# A nanobody against a Fusobacteriaceae DNA polymerase beta domain

The starting design is a nanobody of 118 residues, modelled against a DNA polymerase beta domain protein region from Fusobacteriaceae.

Target sequence: MINLRKINLLRDKLQILYNAERVYVFGSYAWGEPTEDSDLDILVISNKFKELSLGKRIAKATDILFDLDFPVDLVVETSEEFNLSKNTRGSLESYVDSKGVVLHG

Starting nanobody: QVKLEESGGGLVQAGGSLRLSCAASGRTLINFIVGWFRQTPGKERELVAAIIMSDGSTHYADSVKGRFTISRDNAKSTVYLQMNSLKPEDTAVYYCAARELKTGKQYWGPGTQVTVSS

Folding the sequences together gives this model.
Amino acid sequence: MINLRKINLLRDKLQILYNAERVYVFGSYAWGEPTEDSDLDILVISNKFKELSLGKRIAKATDILFDLDFPVDLVVETSEEFNLSKNTRGSLESYVDSKGVVLHG
Amino acid sequence: QVKLEESGGGLVQAGGSLRLSCAASGRTLINFIVGWFRQTPGKERELVAAIIMSDGSTHYADSVKGRFTISRDNAKSTVYLQMNSLKPEDTAVYYCAARELKTGKQYWGPGTQVTVSS
């Protein structure tokens, strides 16, 4: 299991890297029953790299990701992207908005 | 389950070029982020360049930006690092590493020596 200290350290690193408006946990760690093999699902809201594709935004975090000893699924969206998508019924963003755990913001 | 093997290292004069290859066997790398790291004795390993295998998105350390280019060939499960305008400070052991995005599992190659003489 990934403990709160590891989660908070990761949150701090992502917050600094992305100048994040908000950081959420979603998935099993937020609303499910995580197992030893469960990834930590993180959604970052940030406008810092809005000109970049989603893949390029995640690539910025390579050094952080390679230092982790636990699995992470990272999503990085602008505030506009998140707000538009959360209005779609059944979207990931709608579940994150309603059930996600706020780590920052 | 994934084995990485670097090749292409060696001795080169300052201002020269080398091309490193990282070949994977076992599984495809489509769902991985792959990075080149380098390390000199007594120092921490540092990230040089990375690529998201699925869409080709790249990231570079500031010290190599404009001189090094990372690329991939998903059909061959291979990642390349083209190193141009080499400097003596680029001398290091270069490691290829792959992290599976969904599981966080990491695989590291044994490394290849790059030596840039003045």

Residues are numbered sequentially along each chain, not by an antibody scheme. Every structure and change in binding here is computed, and none is measured.

The nanobody sits along a target helix running from Gly55 to Asp67. Its CDR2 covers the early turns, while its Ile33, Leu47 and Ala50 meet target Thr62. Nanobody Ile33, Phe37, Ala97, Arg99 and Gln106 surround target Phe66, with Arg99 also reaching the loop beyond.

## A50P and G104S

Nanobody Ala50, in CDR2, rests on target Thr62, and Gly104, in CDR3, grazes target Pro71. With proline and serine in their places, does predicted binding improve on the start?

No, it is on a par. Pro50 still meets Thr62, and Ser104 lies against target Phe70 and Pro71. Nanobody His59 gains a hydrogen bond to the target's Ala59 backbone, and Lys102 reaches target Asp73. The added contacts bring no net gain, so the start remains the running best.

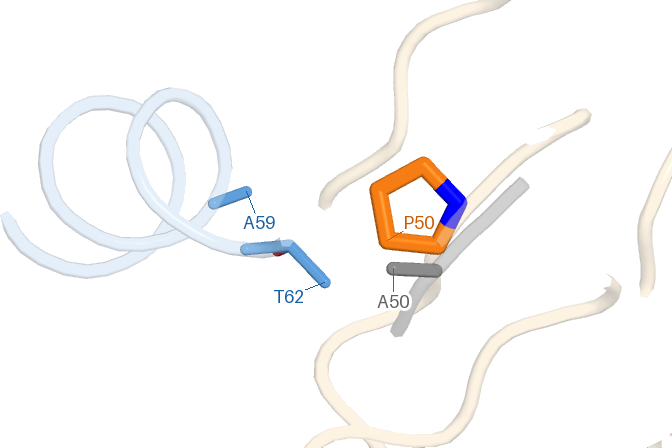
A50P near target Ala59 and Thr62, with the old side chain gray, the new one orange and target residues blue. The close-ups each come from a single predicted structure, whose polar contacts are dashed; some don't hold up in repeat predictions, and the text doesn't count them.

## I52V and G104M

Nanobody Ile52, in CDR2, lies against target Ile58 and Ala59. Is a mutant that shortens it to valine, and puts methionine at Gly104 beside target Pro71, expected to bind worse?

Yes, worse, and its position on the target is uncertain. Valine may give up hydrophobic contact, or methionine may be awkward in the loop. The two cannot be separated here, and neither is kept.

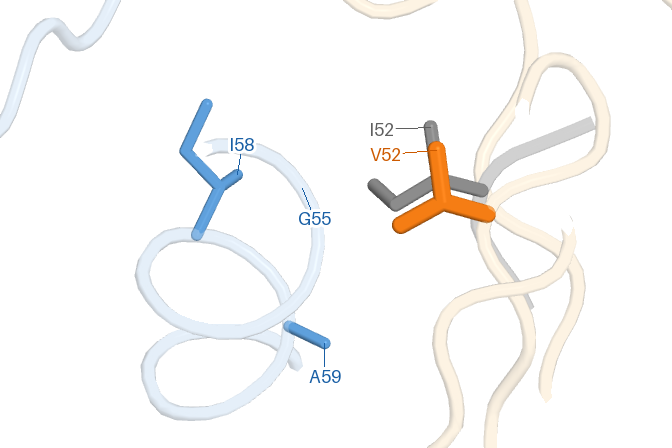
I52V with target Gly55, Ile58 and Ala59.

## A97W

Nanobody Ala97, at the base of CDR3, touches target Phe66. Is tryptophan here predicted to be a help, a hindrance or neither?

A large hindrance, leaving no reliable model of the complex. Alanine's methyl group already reaches Phe66, so an indole probably takes the space that the target's ring needs. Alanine stays.

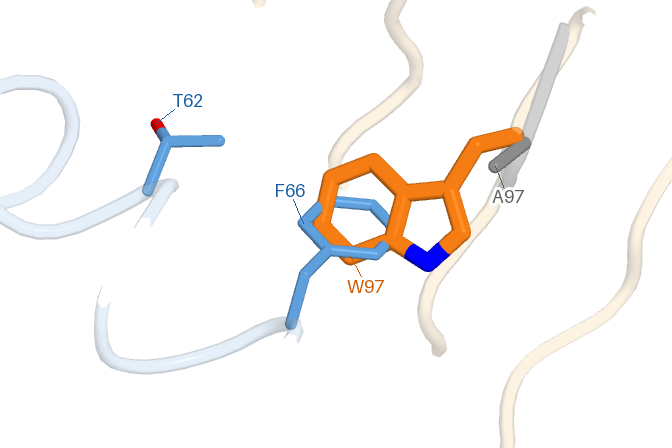
A97W laid onto the earlier design's pose, with target Thr62 and Phe66.

## G104F

Nanobody Gly104 only brushes target Pro71. Does phenylalanine here, on its own, reduce predicted binding?

Yes, it does, and the mutant has no dependable placement. Aromatic rings often stack well on proline, but this position seems to suit small residues: the serine mutant holds level, while both bulky ones fall back. Glycine remains.

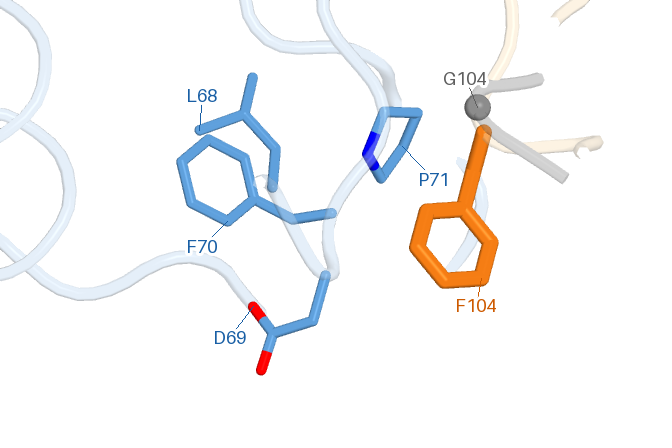
G104F with target Leu68, Asp69, Phe70 and Pro71.

## L101M

Nanobody Leu101, in CDR3, makes glancing contact with Val72 on a target strand. In the prediction, is complex formation favored or disfavored by methionine?

Favored, and L101M becomes the running best. Met101 is just as marginal to the interface, and the only new encounter brings nanobody Lys65 near target Lys60, a pairing of like charges. The contacts do not explain the gain, though an unbranched side chain might let the loop settle more easily.

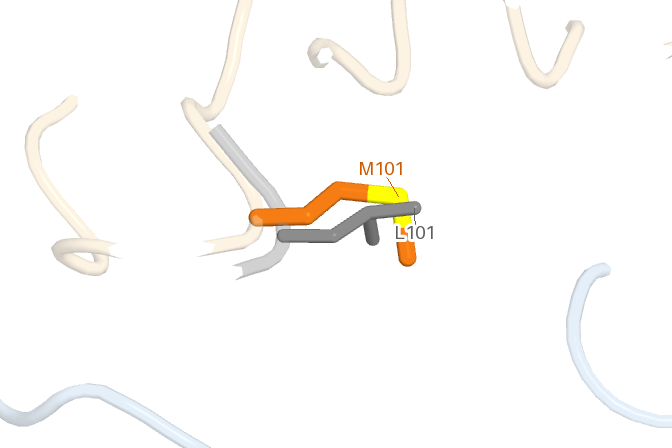
L101M, with no target residue close enough to be drawn.

## R99N

Nanobody Arg99, in CDR3, leans on target Leu65 and Phe66 and hydrogen-bonds to the backbone of Leu65, Leu68 and Phe70. Does asparagine improve predicted binding over the running best?

No, it declines sharply, and no trustworthy pose emerges. Asparagine can donate hydrogen bonds, but is probably too short to reach the carbonyls where the helix ends. Arginine is retained.

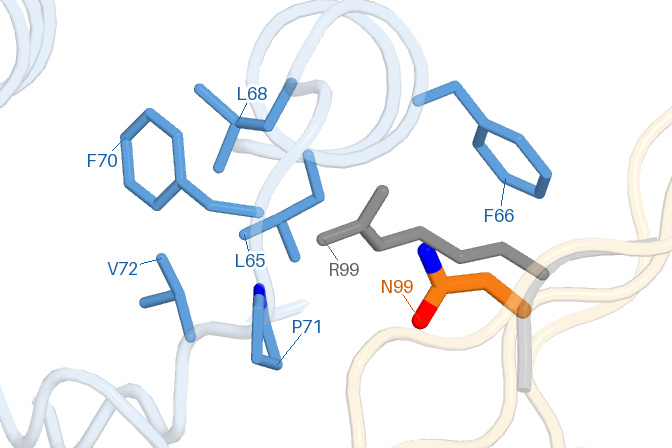
R99N with target Leu65, Phe66, Leu68 and Phe70.

## S57V

Nanobody Ser57, in CDR2, sits against target Gly55 and Lys56 and hydrogen-bonds to the Lys56 backbone. Is the valine mutant expected to bind worse?

Yes, worse, with its docking left in doubt. Valine has no hydroxyl and adds a branch close to the target's main chain, either of which could spoil the fit. The mutation is dropped.

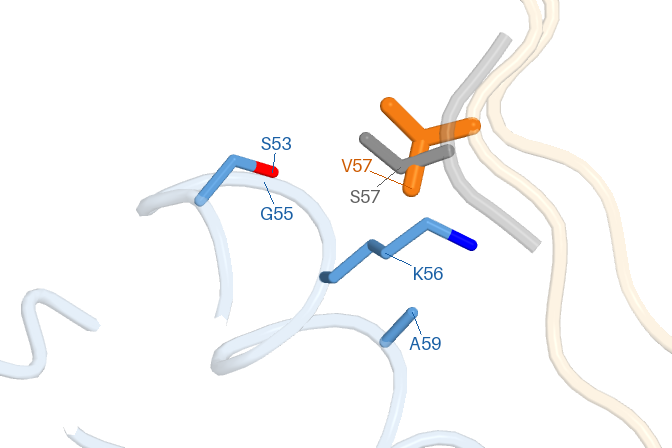
S57V with target Ser53, Gly55, Lys56 and Ala59.

## R99K

Lysine preserves the positive charge of nanobody Arg99, which binds the backbone of target Leu65, Leu68 and Phe70. What is the computed verdict: help, hindrance or neither?

A hindrance. Lys99 still lies on Leu65 and Phe66 and bonds to the Leu65 backbone, but loses Leu68 and Phe70. Nanobody Arg45 gains a salt bridge with target Asp67, and Gln106 a bond to the target's Leu68 backbone, without making up the difference. Arginine stays, its broad guanidinium apparently spanning carbonyls that a single amine cannot.

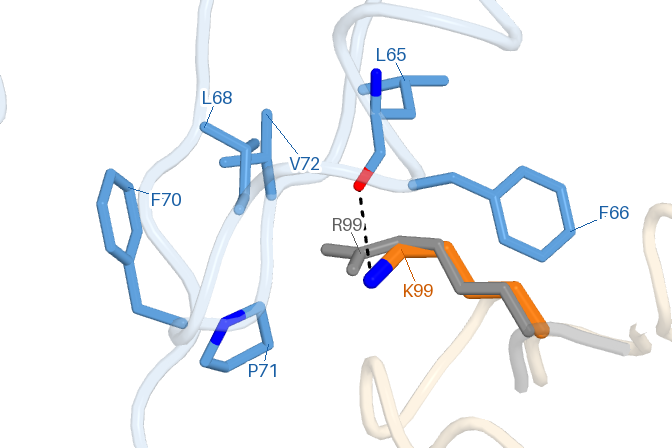
R99K with target Leu65, Phe66, Leu68 and Phe70.

## S57L

Back at nanobody Ser57, against target Gly55 and Lys56, does leucine reduce predicted binding?

Yes, greatly, and the mutant cannot be placed with any certainty. Like valine, leucine lacks a hydroxyl, and its greater bulk probably fits even less well against the start of the helix. It is discarded.

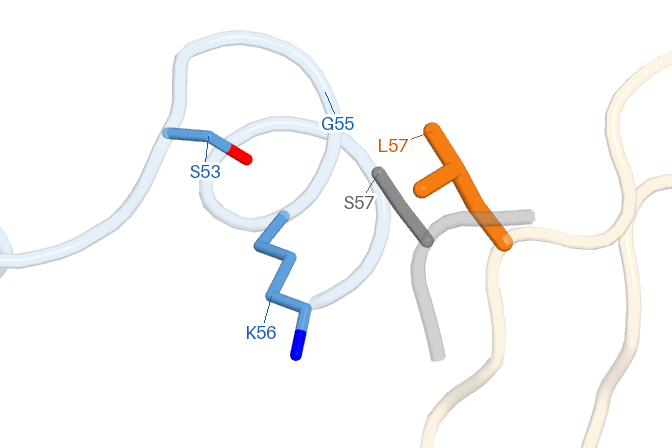
S57L with target Ser53, Gly55 and Lys56.

## G35M

Nanobody Gly35, at the end of CDR1, lies just within reach of target Phe66. Is the modelled complex favored or disfavored by methionine here?

Strongly disfavored, with no convincing arrangement of the two proteins. The absence of a side chain probably leaves room for Phe66, so filling the gap may crowd it out, much as suspected for A97W. Glycine stays.

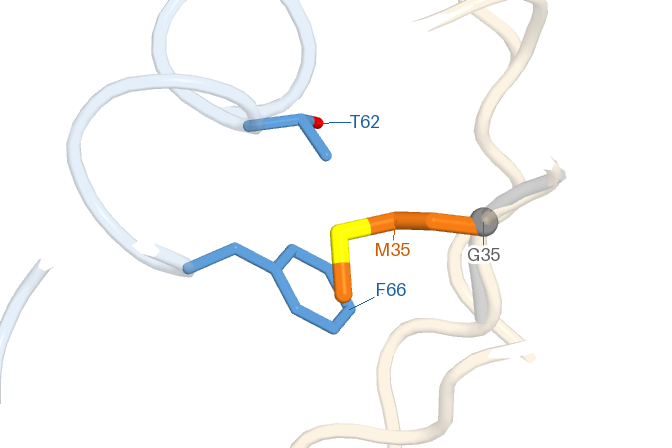
G35M laid onto the earlier design's pose, with target Thr62 and Phe66.

## T103I

Nanobody Thr103, in CDR3, skims target Pro71. Does isoleucine improve predicted binding over the running best?

No, it is about level. Ile103 remains peripheral. Nanobody Lys102 gains a salt bridge with target Asp73, while Arg99 loses its bond to the target's Leu68 backbone, and these shifts may cancel. The running best is unchanged.

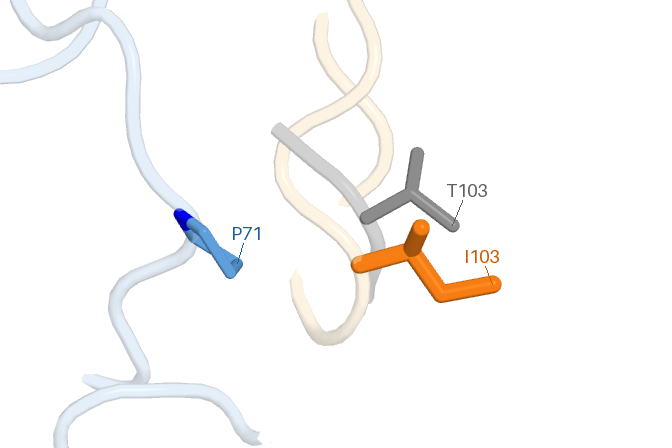
T103I beside target Pro71.

## T28N and N31G

Nanobody Thr28 and Asn31, both in CDR1, have no lasting contact with the target. With asparagine at 28 and glycine at 31, is the mutant expected to bind worse?

No, better, and both mutations join L101M in the running best. Neither new residue holds on to the target, so contacts offer no explanation. Asparagine and glycine both suit turns and might ease CDR1 into shape, but neither can be credited individually.

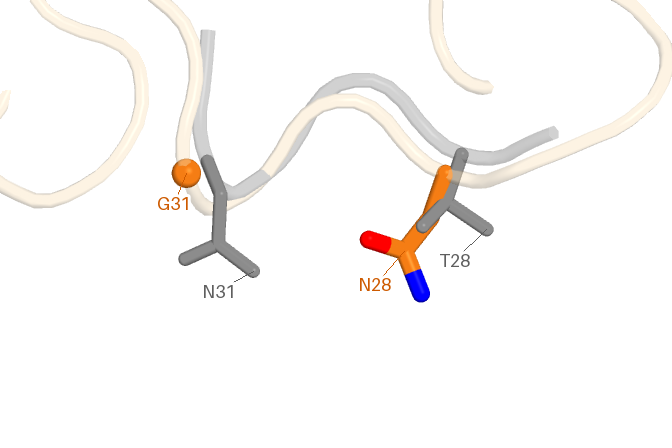
T28N and N31G, with no target residue close enough to be drawn.

## Q106N

Nanobody Gln106, in CDR3, rests on target Phe66 and hydrogen-bonds to its backbone. Is asparagine, one methylene shorter, a predicted help, a hindrance or neither?

A large help, and Q106N is carried forward. Asn106 makes the same contacts, so they alone do not account for the gain. Perhaps the shorter side chain presents its amide with less strain, or gives up less freedom on binding.

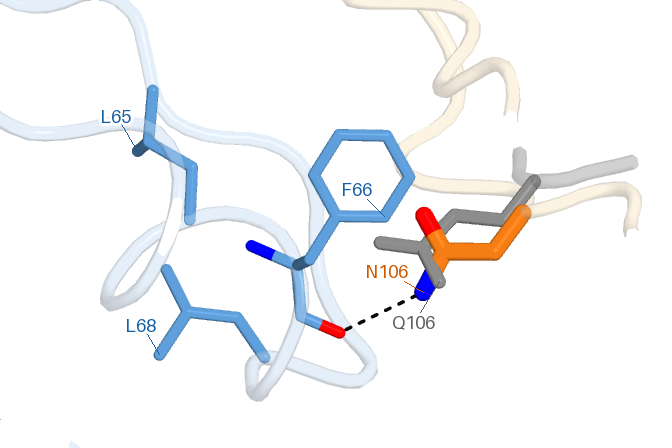
Q106N with target Leu65, Phe66 and Leu68.

## S57T and T58R

In CDR2, nanobody Ser57 bonds to the target's Lys56 backbone, and Thr58 lightly touches target Lys56 and Ala59. Do threonine at 57 and arginine at 58 together reduce predicted binding?

Yes, severely. Thr57 still meets Gly55 and Lys56 but loses the hydrogen bond despite its hydroxyl, while Arg58 only grazes Lys56. Nanobody Ile52 comes away from target Gly55, Ile58 and Ala59. Gains elsewhere do not compensate: nanobody Ile33 touches target Phe66, Arg45 pairs with target Asp63, and Asn106 bonds to the target's Leu68 backbone. Threonine's extra methyl may push CDR2 away, though Arg58 could also be responsible. Neither is kept.

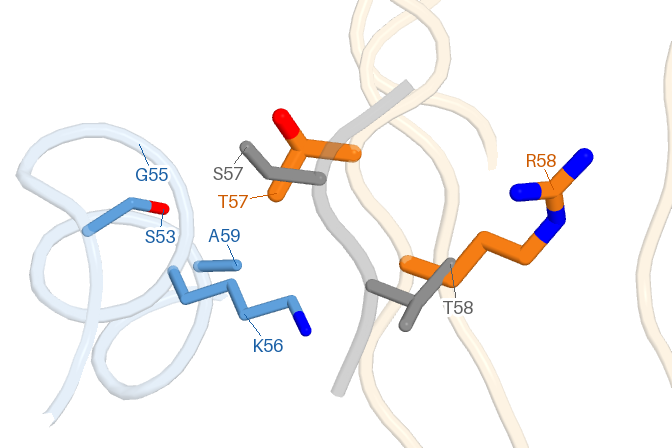
S57T and T58R with target Ser53, Gly55, Lys56 and Ala59.

## R99G

Glycine removes the side chain that nanobody Arg99 extends past target Leu65 and Phe66 to the following loop. Is complex formation predicted to be favored or disfavored?

Heavily disfavored, and the pose becomes unreliable. Nothing remains to reach the target's carbonyls, and CDR3 may also grow floppier. The running best stands.

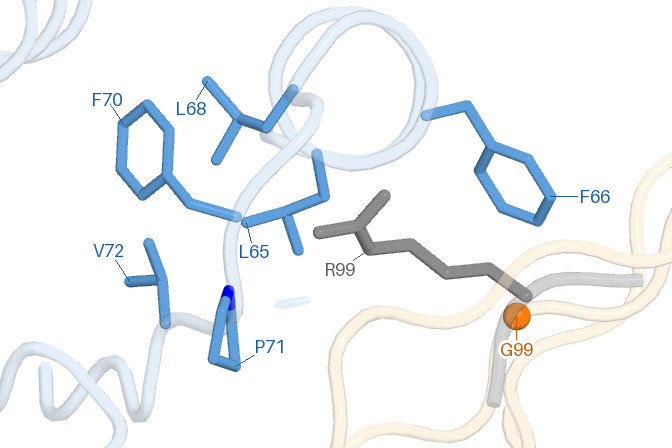
R99G with target Leu65, Phe66, Leu68 and Phe70.

## S57R

Arginine offers hydrogen-bond donors on a long side chain where nanobody Ser57 meets target Gly55 and Lys56. Does predicted binding improve on the running best?

No, it falls steeply, with no well-defined pose. Repulsion from Lys56 may contribute, but size is the likelier common thread, since every replacement tried here is larger than serine. Serine stays.

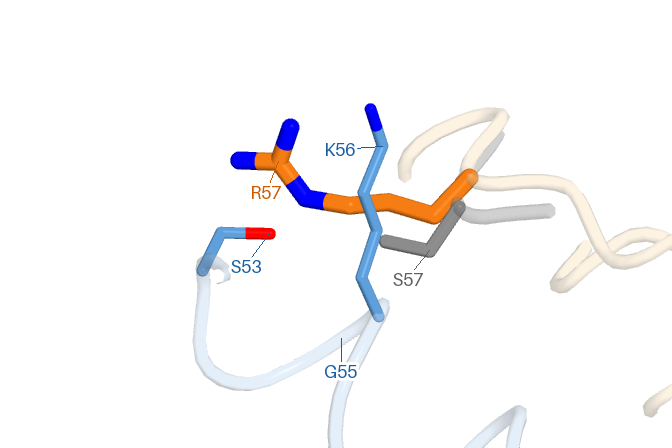
S57R with target Ser53, Gly55 and Lys56.

## R99E

Glutamate reverses the charge of nanobody Arg99, the partner of the target backbone at Leu65, Leu68 and Phe70. Is this mutant expected to bind worse?

Yes, far worse, and the modelled complex is unconvincing. A carboxylate cannot donate hydrogen bonds to carbonyls, and is probably repelled by the partial negative charge at a helix's C-terminal end. It is not adopted.

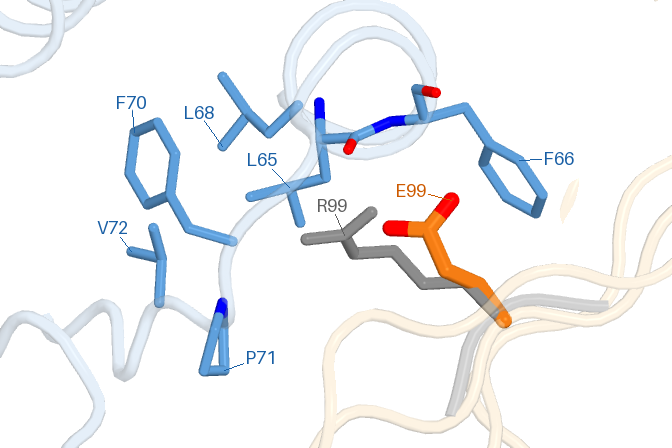
R99E laid onto the earlier design's pose, with target Leu65, Phe66, Leu68 and Phe70.

## What this target wants

The best design carries T28N, N31G, L101M and Q106N. It is predicted to bind far better than the start, and its interface is modelled with confidence.

Final nanobody: QVKLEESGGGLVQAGGSLRLSCAASGRNLIGFIVGWFRQTPGKERELVAAIIMSDGSTHYADSVKGRFTISRDNAKSTVYLQMNSLKPEDTAVYYCAAREMKTGKNYWGPGTQVTVSS

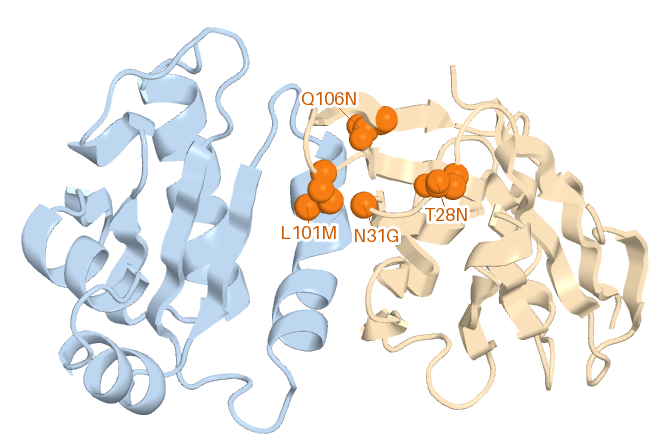
The final complex, with the target pale blue, the nanobody pale orange and side chains that differ from the start as orange spheres.

The predictions favor a binder that grips both ends of the target helix. At the C-terminal end, they want arginine at nanobody position 99, bonding to the backbone of target Leu65, Leu68 and Phe70; even lysine falls short. At the N-terminal end, they want little Ser57 against target Gly55 and Lys56, with hydrophobic Ile52 alongside.

Between these points, target Phe66 appears to need room. The favored nanobody keeps Gly35 and Ala97 small, sets Phe37 against it, and offers the short amide of Asn106 to its backbone. Nanobody Ile33, Leu47 and Ala50 cover target Thr62, and Arg45 pairs with target Asp67. Met101 and the Asn28 and Gly31 pair are also favored, for reasons the contacts leave open.

The predictions argue against bulk at nanobody positions 35, 57, 97 and 104, and against trading away Arg99. They also give little reason to chase extra contacts at the rim, where new ones appear without any computed gain in binding.